The target is an SRPBCC domain-containing protein from Roseibium sp.

Target sequence: MTLEKSVSIAVTSNAVFNALTSPQEIVKHFPFEAVTSDCREDGEITFQGAVNGVPFTDYGRITRFEPGKAFAYRYWSTNHGTERRPENELEVRYEIVAGQDQTHLKVVQDRISSPDYFDMMNTAWDHLLGALKQNLESRS

Starting minibinder sequence: NKEIKEIIKILKAIKWFLYSLLRILQFFKKQNGGGSDDDKEEMDEIIKDVEDFLAEVEETEEEVKKIQ

The two are predicted to dock like this:
């Protein structure tokens, strides 16, 4: 299953790109406590956090890293209940298009195998993108 | 046996869903610190129910593994 959402944000495309790719920015907008990233295509990206003191790690490989335009990764999480294998990975893809007064952001989450997880993320992405918009627009 | 392995797989899938749901609920609770007191209490009750169910799923998984 594939999920797709879009939002328009009144900031530059580079500001959106940095919010999605910079480790210090990601922790402000997404449910992670720490991020490490090679910040390049075919590089590694790792997301870490805890839920009620139980640690998790999401292990990713960056598949697109185009400043101001695109960012994508394949990942697997310690809390997926699966073996760490390519067929058990999910994918997140961001596409960024600069407009005159706003930047258009599209997110795609792919390889979702559970209808219940799809429904949860379908709502969660609306809130995540709304919060991202609010956070970035309030800086100005 | 094959049936027990399938039951464990189902329990792991439920556990993954509940864990992911809890990550999201707790994140939005932190982001919505300005919400009404009734909304915060309702969110806390939902989070508690998810935590309790996750603990039951984990306990059931361990019991089923003992049979294997």
């Amino acid at each position: 299953m594939t999920l797709e959402k879009s939002v328009s944000i009144a900031v530059t495309s580079n500001a959106v790109f940095n919010a999605l790719t910079s480790p210090q920015e990601i922790v402000k907008h997404f449910p992670f406590e720490a991020v490490t990233s090679d910040c390049r295509e075919d590089g590694e990206i790792t997301f870490q956090g805890a839920v009620n003191g139980v640690p998790f790690t999401d292990y990713g490989r960056i598949t697109r890293f185009e400043p101001g335009k695109a960012f994508a990764y394949r990942y697997w999480s310690t809390n997926h209940g699966t073996e760490r294998r390519p067929e058990n990975e999910l994918e997140v893809r961001y596409e960024i298009v600069a407009g005159q007064d706003q930047t258009h952001l599209k997110v795609v989450q792919d390889r979702i195998s559970s209808p219940d997880y799809f429904d949860m993320m379908n709502t969660a992405w609306d809130h995540l993108l709304g919060a991202l918009k609010q956070n970035l627009e309030s800086r100005s | 046996n094959k049936e027990i392995k399938e039951i464990i797989k189902i329990l792991k899938a439920i556990k993954w869903f509940l864990y992911s749901l809890l990550r999201i609920l707790q994140f939005f609770k932190k982001q919505n610190g300005g919400g009404s007191d009734d909304d915060k209490e309702e969110m806390d009750e939902i989070i508690k129910d998810v935590e309790d169910f996750l603990a039951e799923v984990e306990e059931t998984e361990e019991e089923v593994k003992k049979i294997q």

All structures and outcomes here were computed, so each verdict reflects how a predictive model saw the interface rather than a laboratory measurement.

The first mutant, Y19R+L21F+R23E, altered the binder's first helix. Tyr19 had rested against target Val51, Val54 and Asn79, and Leu21 against Met120, while Arg23 touched Val51 and Phe56 and formed a salt bridge with Asp58. Predicted binding was essentially unchanged, and the starting design was retained. Arg19 made hydrogen bonds to Asn79 and the Val54 backbone, and Phe21 stayed on Met120. These bonds may have offset the loss of the salt bridge and of a hydrogen bond from binder Trp16 to target His80.

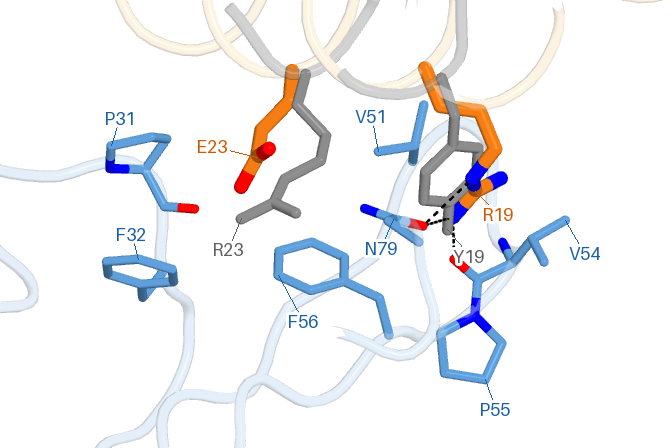
R23E and Y19R near target Val51, Val54, Phe56 and Asn79, with old side chains gray, new ones orange and target residues blue. Throughout, dashed lines are the polar contacts of just the one model drawn; a bond that most other predictions lack is treated as absent in the text.

W16I replaced the binder tryptophan that lay against target Asn79, His80, Leu90 and Tyr117 and was hydrogen-bonded to His80. Predicted affinity fell, and the substitution was dropped. No reliable binding arrangement emerged, so the cause is uncertain, although isoleucine offers neither the broad ring nor its hydrogen bond donor.

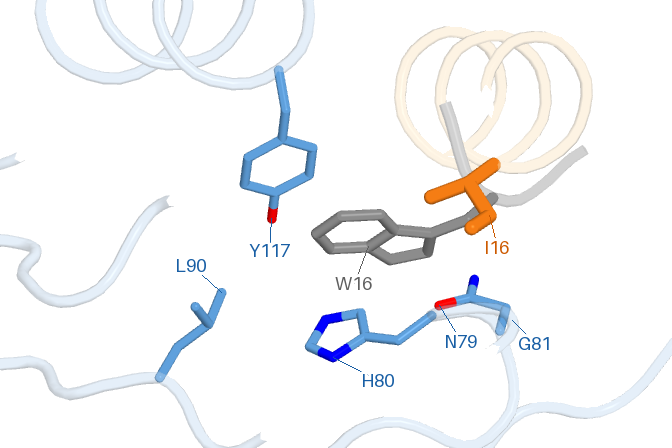
W16I beside target Asn79, His80, Leu90 and Tyr117.

In the second helix, E51L changed a glutamate that touched target Asn52 and shared a hydrogen bond with it. This mutant was predicted to bind more tightly and became the best design so far. Leu51 still packed against Asn52, although the hydrogen bonds to that residue from binder positions 51 and 26 were gone. A neutral side chain may suit this loop because a carboxylate is costly to strip of water.

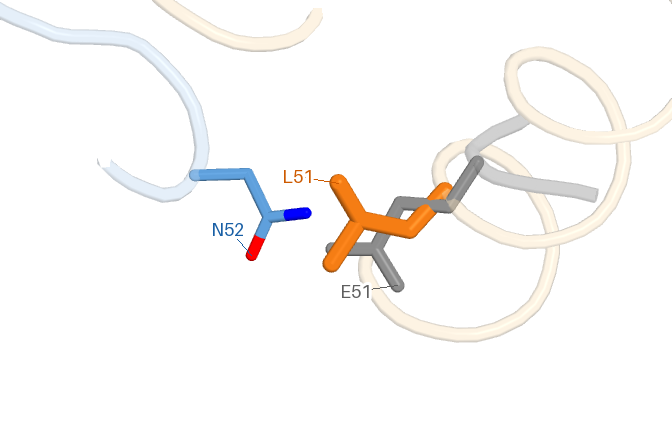
E51L next to target Asn52.

With Leu51 in place, F17T exchanged a binder ring that leaned on Asp116 and Met120 in a target helix. Predicted affinity rose, and Thr17 was carried forward. It kept those neighbors, added Tyr117 and made a hydrogen bond to the Tyr117 backbone. Elsewhere, binder Arg23 reached target Ser77 and binder Phe28 reached target Ala131, while binder Ser20 left Met120. The smaller side chain perhaps let the helix settle differently.

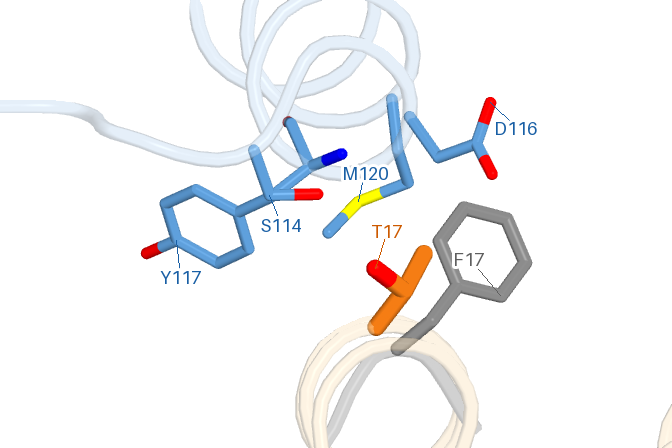
F17T beside target Asp116, Tyr117 and Met120.

K12R+Y19I+L51N involved binder Lys12, which grazed target His80 and Gly81, Tyr19, which lay on Val51 and Asn79, and Leu51, which met Asn52. By the score, the mutant was level with the best design so far, which stayed in place. Arg12 remained peripheral, Ile19 touched only Asn79, and Arg23 lost its bond to target Ser77. Asn51 formed a hydrogen bond with target Asn52, suggesting that a neutral polar group could also serve there.

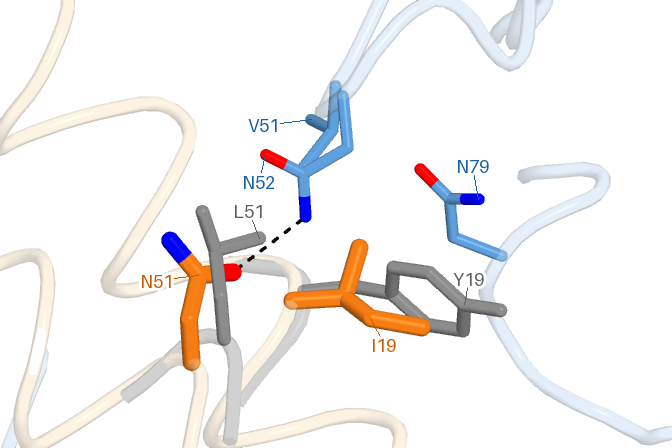
Y19I and L51N near target Val51, Asn52 and Asn79.

Next came S20D+R23K+F28L. Binder Ser20 had touched target Tyr117, and binder Phe28 had covered His127, Leu128 and Ala131. Between them, Arg23 lay on Pro31 and Phe56, paired with Asp58 and made hydrogen bonds to Ser77 and Asn79. Predicted binding hardly moved, and the set was not adopted. Asp20 gained a hydrogen bond to Tyr117, Lys23 preserved the salt bridge, and binder Gln31 bonded to target Asn135. However, Leu28 touched only His127 and Thr17 lost its backbone bond, so gains and losses may have canceled.

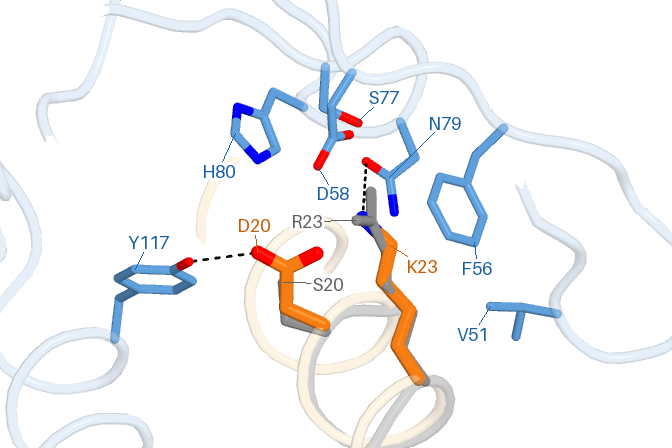
R23K and S20D among target Phe56, Asp58, Asn79 and Tyr117.

S20D+L22R+F28H combined the same change opposite target Tyr117 with substitutions of binder Leu22, which rested on target Val51, and binder Phe28, which lay on His127, Leu128 and Ala131. Predicted affinity fell sharply, and the mutant was discarded. The model could not place it with confidence. Since Asp20 had just been tolerated, putting charged or polar groups against largely nonpolar surfaces at 22 and 28 was the likelier cause, though their effects could not be separated.

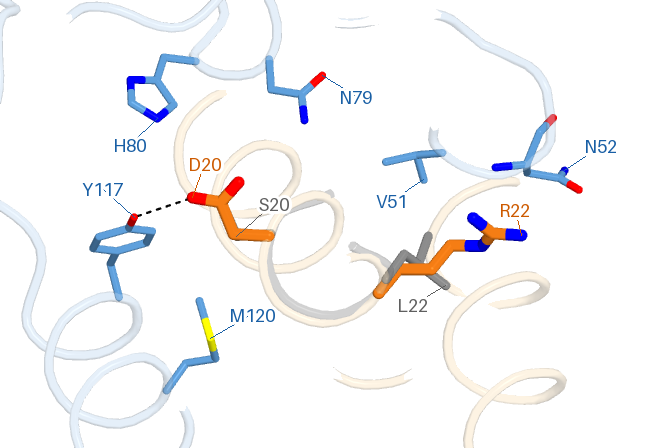
S20D and L22R near target Val51, Asn79, His80 and Tyr117.

W16A+S20D+R23K removed the binder ring that contacted target His80, Leu90 and Tyr117. It also replaced Ser20, beside Tyr117, and Arg23, the partner of target Asp58. The mutant was superior by the score and became the best design so far. Ala16 touched only His80, Asp20 made hydrogen bonds to His80 and Tyr117, and Lys23 kept the links to Asp58 and Asn79. Aspartate may have taken over the tryptophan's bond to His80 in the space that alanine freed. Tryptophan was thus dispensable in this combination, although no single substitution could be credited.

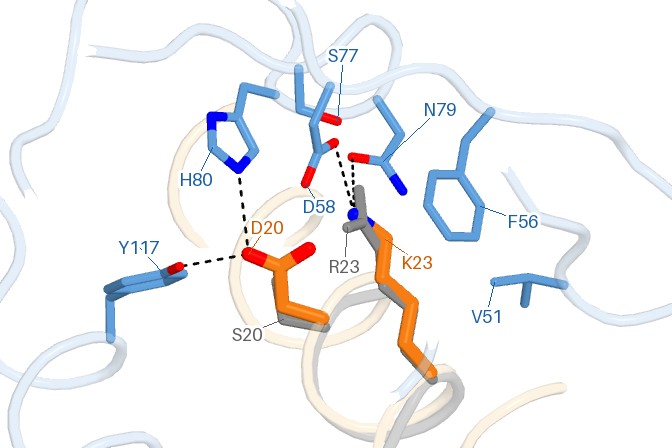
R23K and S20D with target Asp58, Asn79, His80 and Tyr117.

T17Y changed the binder threonine that packed against target Tyr117 and Met120 and bonded to the Tyr117 backbone. Predicted binding was reduced, so threonine stayed. Tyr17 touched both residues and also Asp116, but lacked the hydrogen bond. Together with the earlier phenylalanine, this suggested that an aromatic ring was too bulky to sit well here.

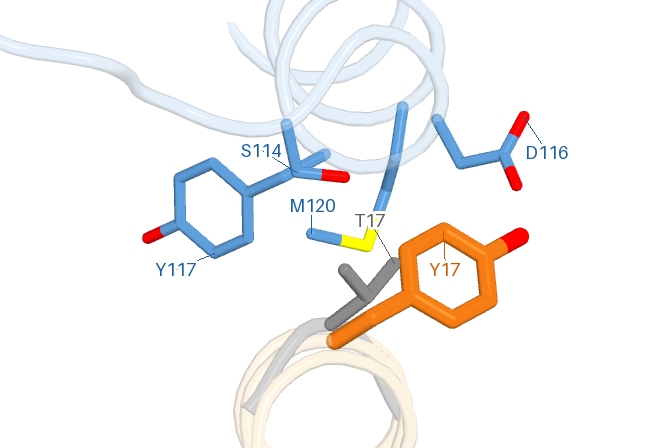
T17Y against target Asp116, Tyr117 and Met120.

Y19I+I24V+F28L trimmed binder Tyr19, on target Val51 and Asn79, Ile24, on Ala124, and Phe28, on His127, Leu128 and Ala131. Predicted binding improved, and all three substitutions entered the best design so far. Ile19 kept the tyrosine's neighbors, Val24 added Leu128, and Leu28 retained only His127. Binder Asp20 and Gln31 gained hydrogen bonds to target Asn79 and Asn135, respectively, while Thr17 lost its backbone bond. Y19I and F28L had each appeared in mutants with no net gain, so the benefit may have come from Val24 or from a closer fit of the smaller side chains together.

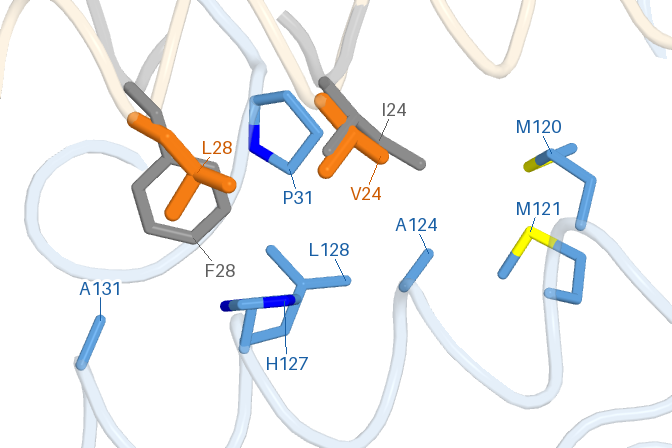
I24V and F28L along target Ala124, His127, Leu128 and Ala131.

In K12R+T17N+I19V, the binder residues replaced were Lys12 on target Gly81, Thr17 on Tyr117 and Met120, and Ile19 on Val51 and Asn79. This mutant was predicted to bind more weakly and was set aside. Arg12 only brushed Gly81, Val19 kept the same partners, and Asn17 no longer touched Met120. Asparagine lacks threonine's methyl group and may suit methionine less well, but the other substitutions could have contributed.

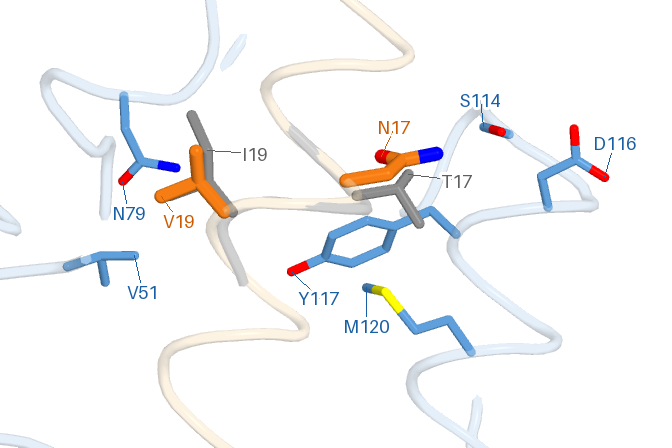
T17N and I19V near target Val51, Asn79, Tyr117 and Met120.

E62S altered a glutamate in the binder's second helix that had no lasting contact with the target. Predicted affinity held steady, and Glu62 was retained. Serine made no persistent contact either, as expected for a position away from the interface.

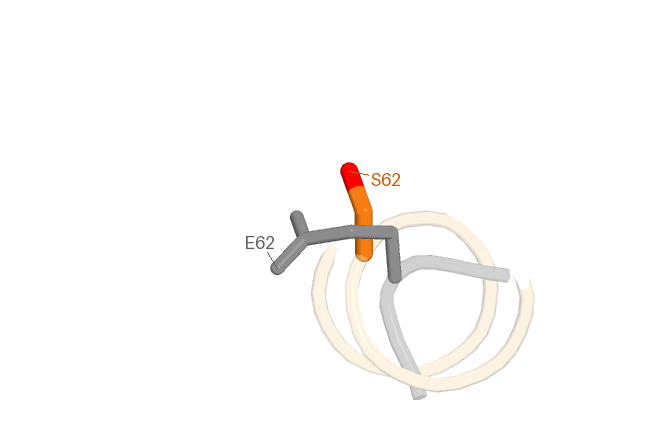
E62S, with no target residue near enough to be shown.

Q31E placed a charge where binder Gln31 made hydrogen bonds to target Asn135 and the backbone of target Lys28. The mutant was comparable by the score and was not taken forward. Glu31 kept the Asn135 bond but lost the backbone bond, which apparently contributed little.

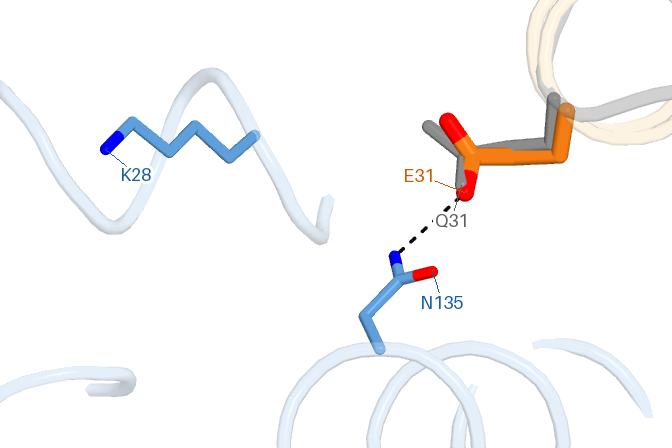
Q31E near target Lys28 and Asn135.

Q26L replaced a binder glutamine that only skimmed target Ala50, Val51 and Asn52. Predicted binding was about the same, so Gln26 remained. Leucine merely grazed Val51, probably too lightly to profit from its greater hydrophobicity.

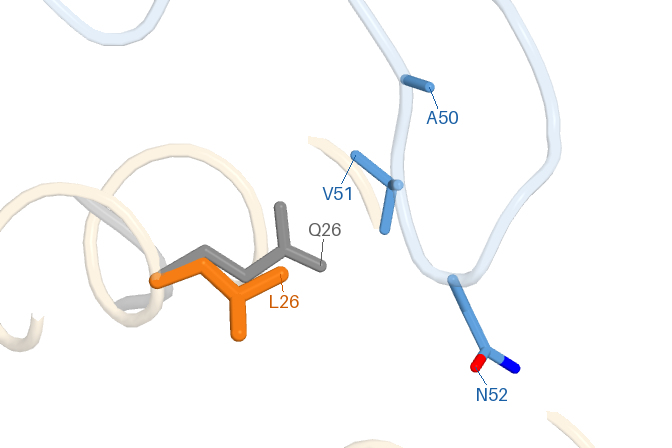
Q26L beside target Ala50, Val51 and Asn52.

F27T shortened a binder side chain that spanned target Lys28, His29, Phe30, Pro31 and Leu128. Predicted affinity fell, and phenylalanine was kept. Thr27 reached only Phe30 and Pro31. The large ring seemed necessary to fill this broad site, in contrast to position 17, where the same substitution had helped.

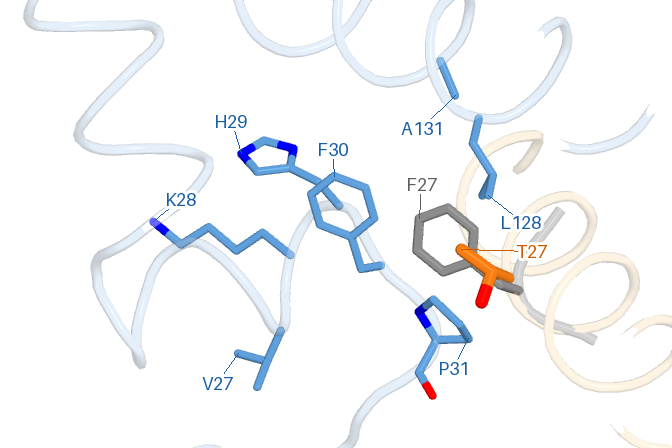
F27T among target Lys28, His29, Phe30, Pro31 and Leu128.

D20E+L22Q+L28M lengthened binder Asp20, which was hydrogen-bonded to target Asn79, His80 and Tyr117, and replaced the leucines on target Val51 and His127. The mutant was inferior by the score and was not retained. Gln22 and Met28 kept the leucines' partners, but Glu20 lay against Tyr117, Met120 and Met121 without the hydrogen bonds. Binder Lys23 also lost its links to Asp58 and Asn79, and Val24 left Leu128. The extra methylene at 20 plausibly disrupted the polar network, although it was not tested alone.

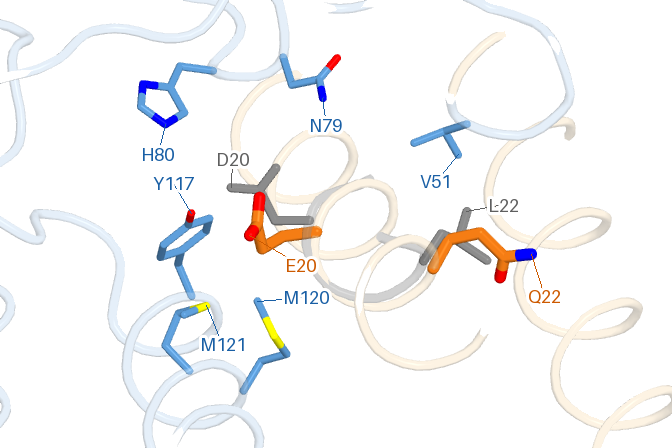
D20E and L22Q near target Val51, Asn79, His80, Tyr117 and Met120.

K12R+Q26N+D37G changed binder Lys12, on target Gly81, Gln26, at the fringe of Ala50, Val51 and Asn52, and Asp37, which had no regular target partner. Predicted binding was effectively unchanged, and the best design so far stood. Arg12 stayed on Gly81, neither Asn26 nor Gly37 held a contact, and binder Gln31 lost its backbone bond to target Lys28. These positions appeared to matter little.

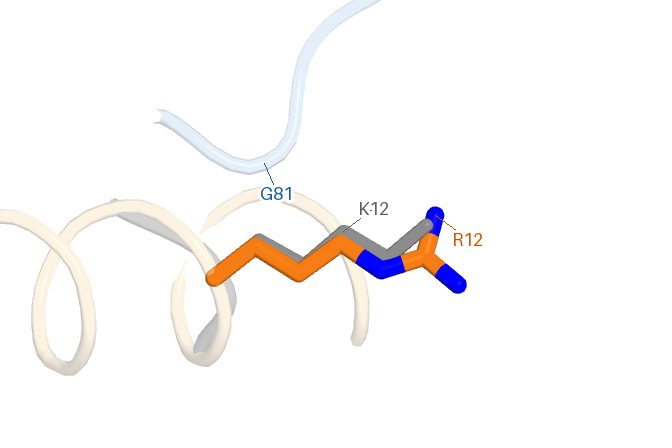
K12R next to target Gly81.

K23Q+V24I+L28W neutralized binder Lys23, which touched target Pro31, Val51 and Phe56 and bonded to Asp58 and Asn79. It also enlarged Val24, on Ala124 and Leu128, and Leu28, on His127. The mutant was predicted to bind far more weakly and was rejected. Gln23 made hydrogen bonds to Asn79 and the Pro31 backbone but had no salt bridge. Ile24 traded Leu128 for Met121, and Trp28 still touched only His127. Binder Phe27 lost target Lys28, and binder Gln31 lost Asn135. Because the first mutant had given up the salt bridge without a net penalty, added bulk displacing the helix may have shared the blame.

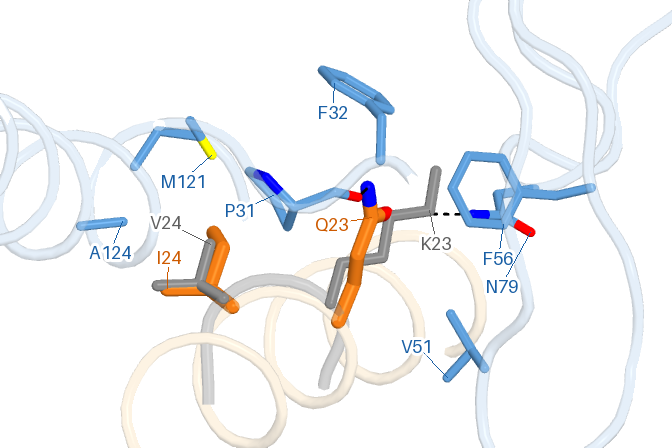
K23Q and V24I near target Pro31, Val51, Phe56, Asn79, Met121 and Ala124.

The best design overall was W16A+F17T+Y19I+S20D+R23K+I24V+F28L+E51L. It was far superior to the starting design by the score, and its interface was modeled with confidence.

Final sequence: NKEIKEIIKILKAIKATLIDLLKVLQFLKKQNGGGSDDDKEEMDEIIKDVLDFLAEVEETEEEVKKIQ

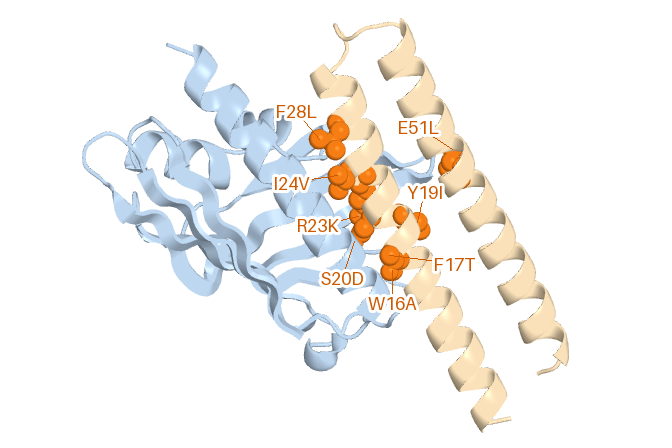
The final complex, with the target pale blue, the binder pale orange and side chains that differ from the start shown as orange spheres.

For this target, the predictions favor an interface carried mainly by the binder's first helix, with a polar center flanked by nonpolar packing. At the center, they favor aspartate at 20 to bond with target Asn79, His80 and Tyr117, accompanied by alanine at 16 and by lysine at 23 to pair with target Asp58. Binder position 27 needs a large ring against target residues 28 to 31 and Leu128, whereas position 17 prefers a compact threonine against target Tyr117 and Met120.

Around these, the favored side chains are aliphatic: binder Ile19 and Leu22 on target Val51, Leu21 on Met120, Val24 on Ala124 and Leu128, Leu28 on His127, and the uncharged Leu51 on Asn52. Several arrived in groups and are best regarded as sets. Binder positions 12, 26, 31, 37 and 62 appear tolerant of the changes tried.

The predictions argue against an aromatic ring at 17, a small residue at 27, and isoleucine at 16 as a lone change. On the less direct evidence of combined substitutions, they also discourage glutamate at 20, charged or polar groups at 22 and 28, and added bulk at 24 and 28 together with loss of the positive charge at 23.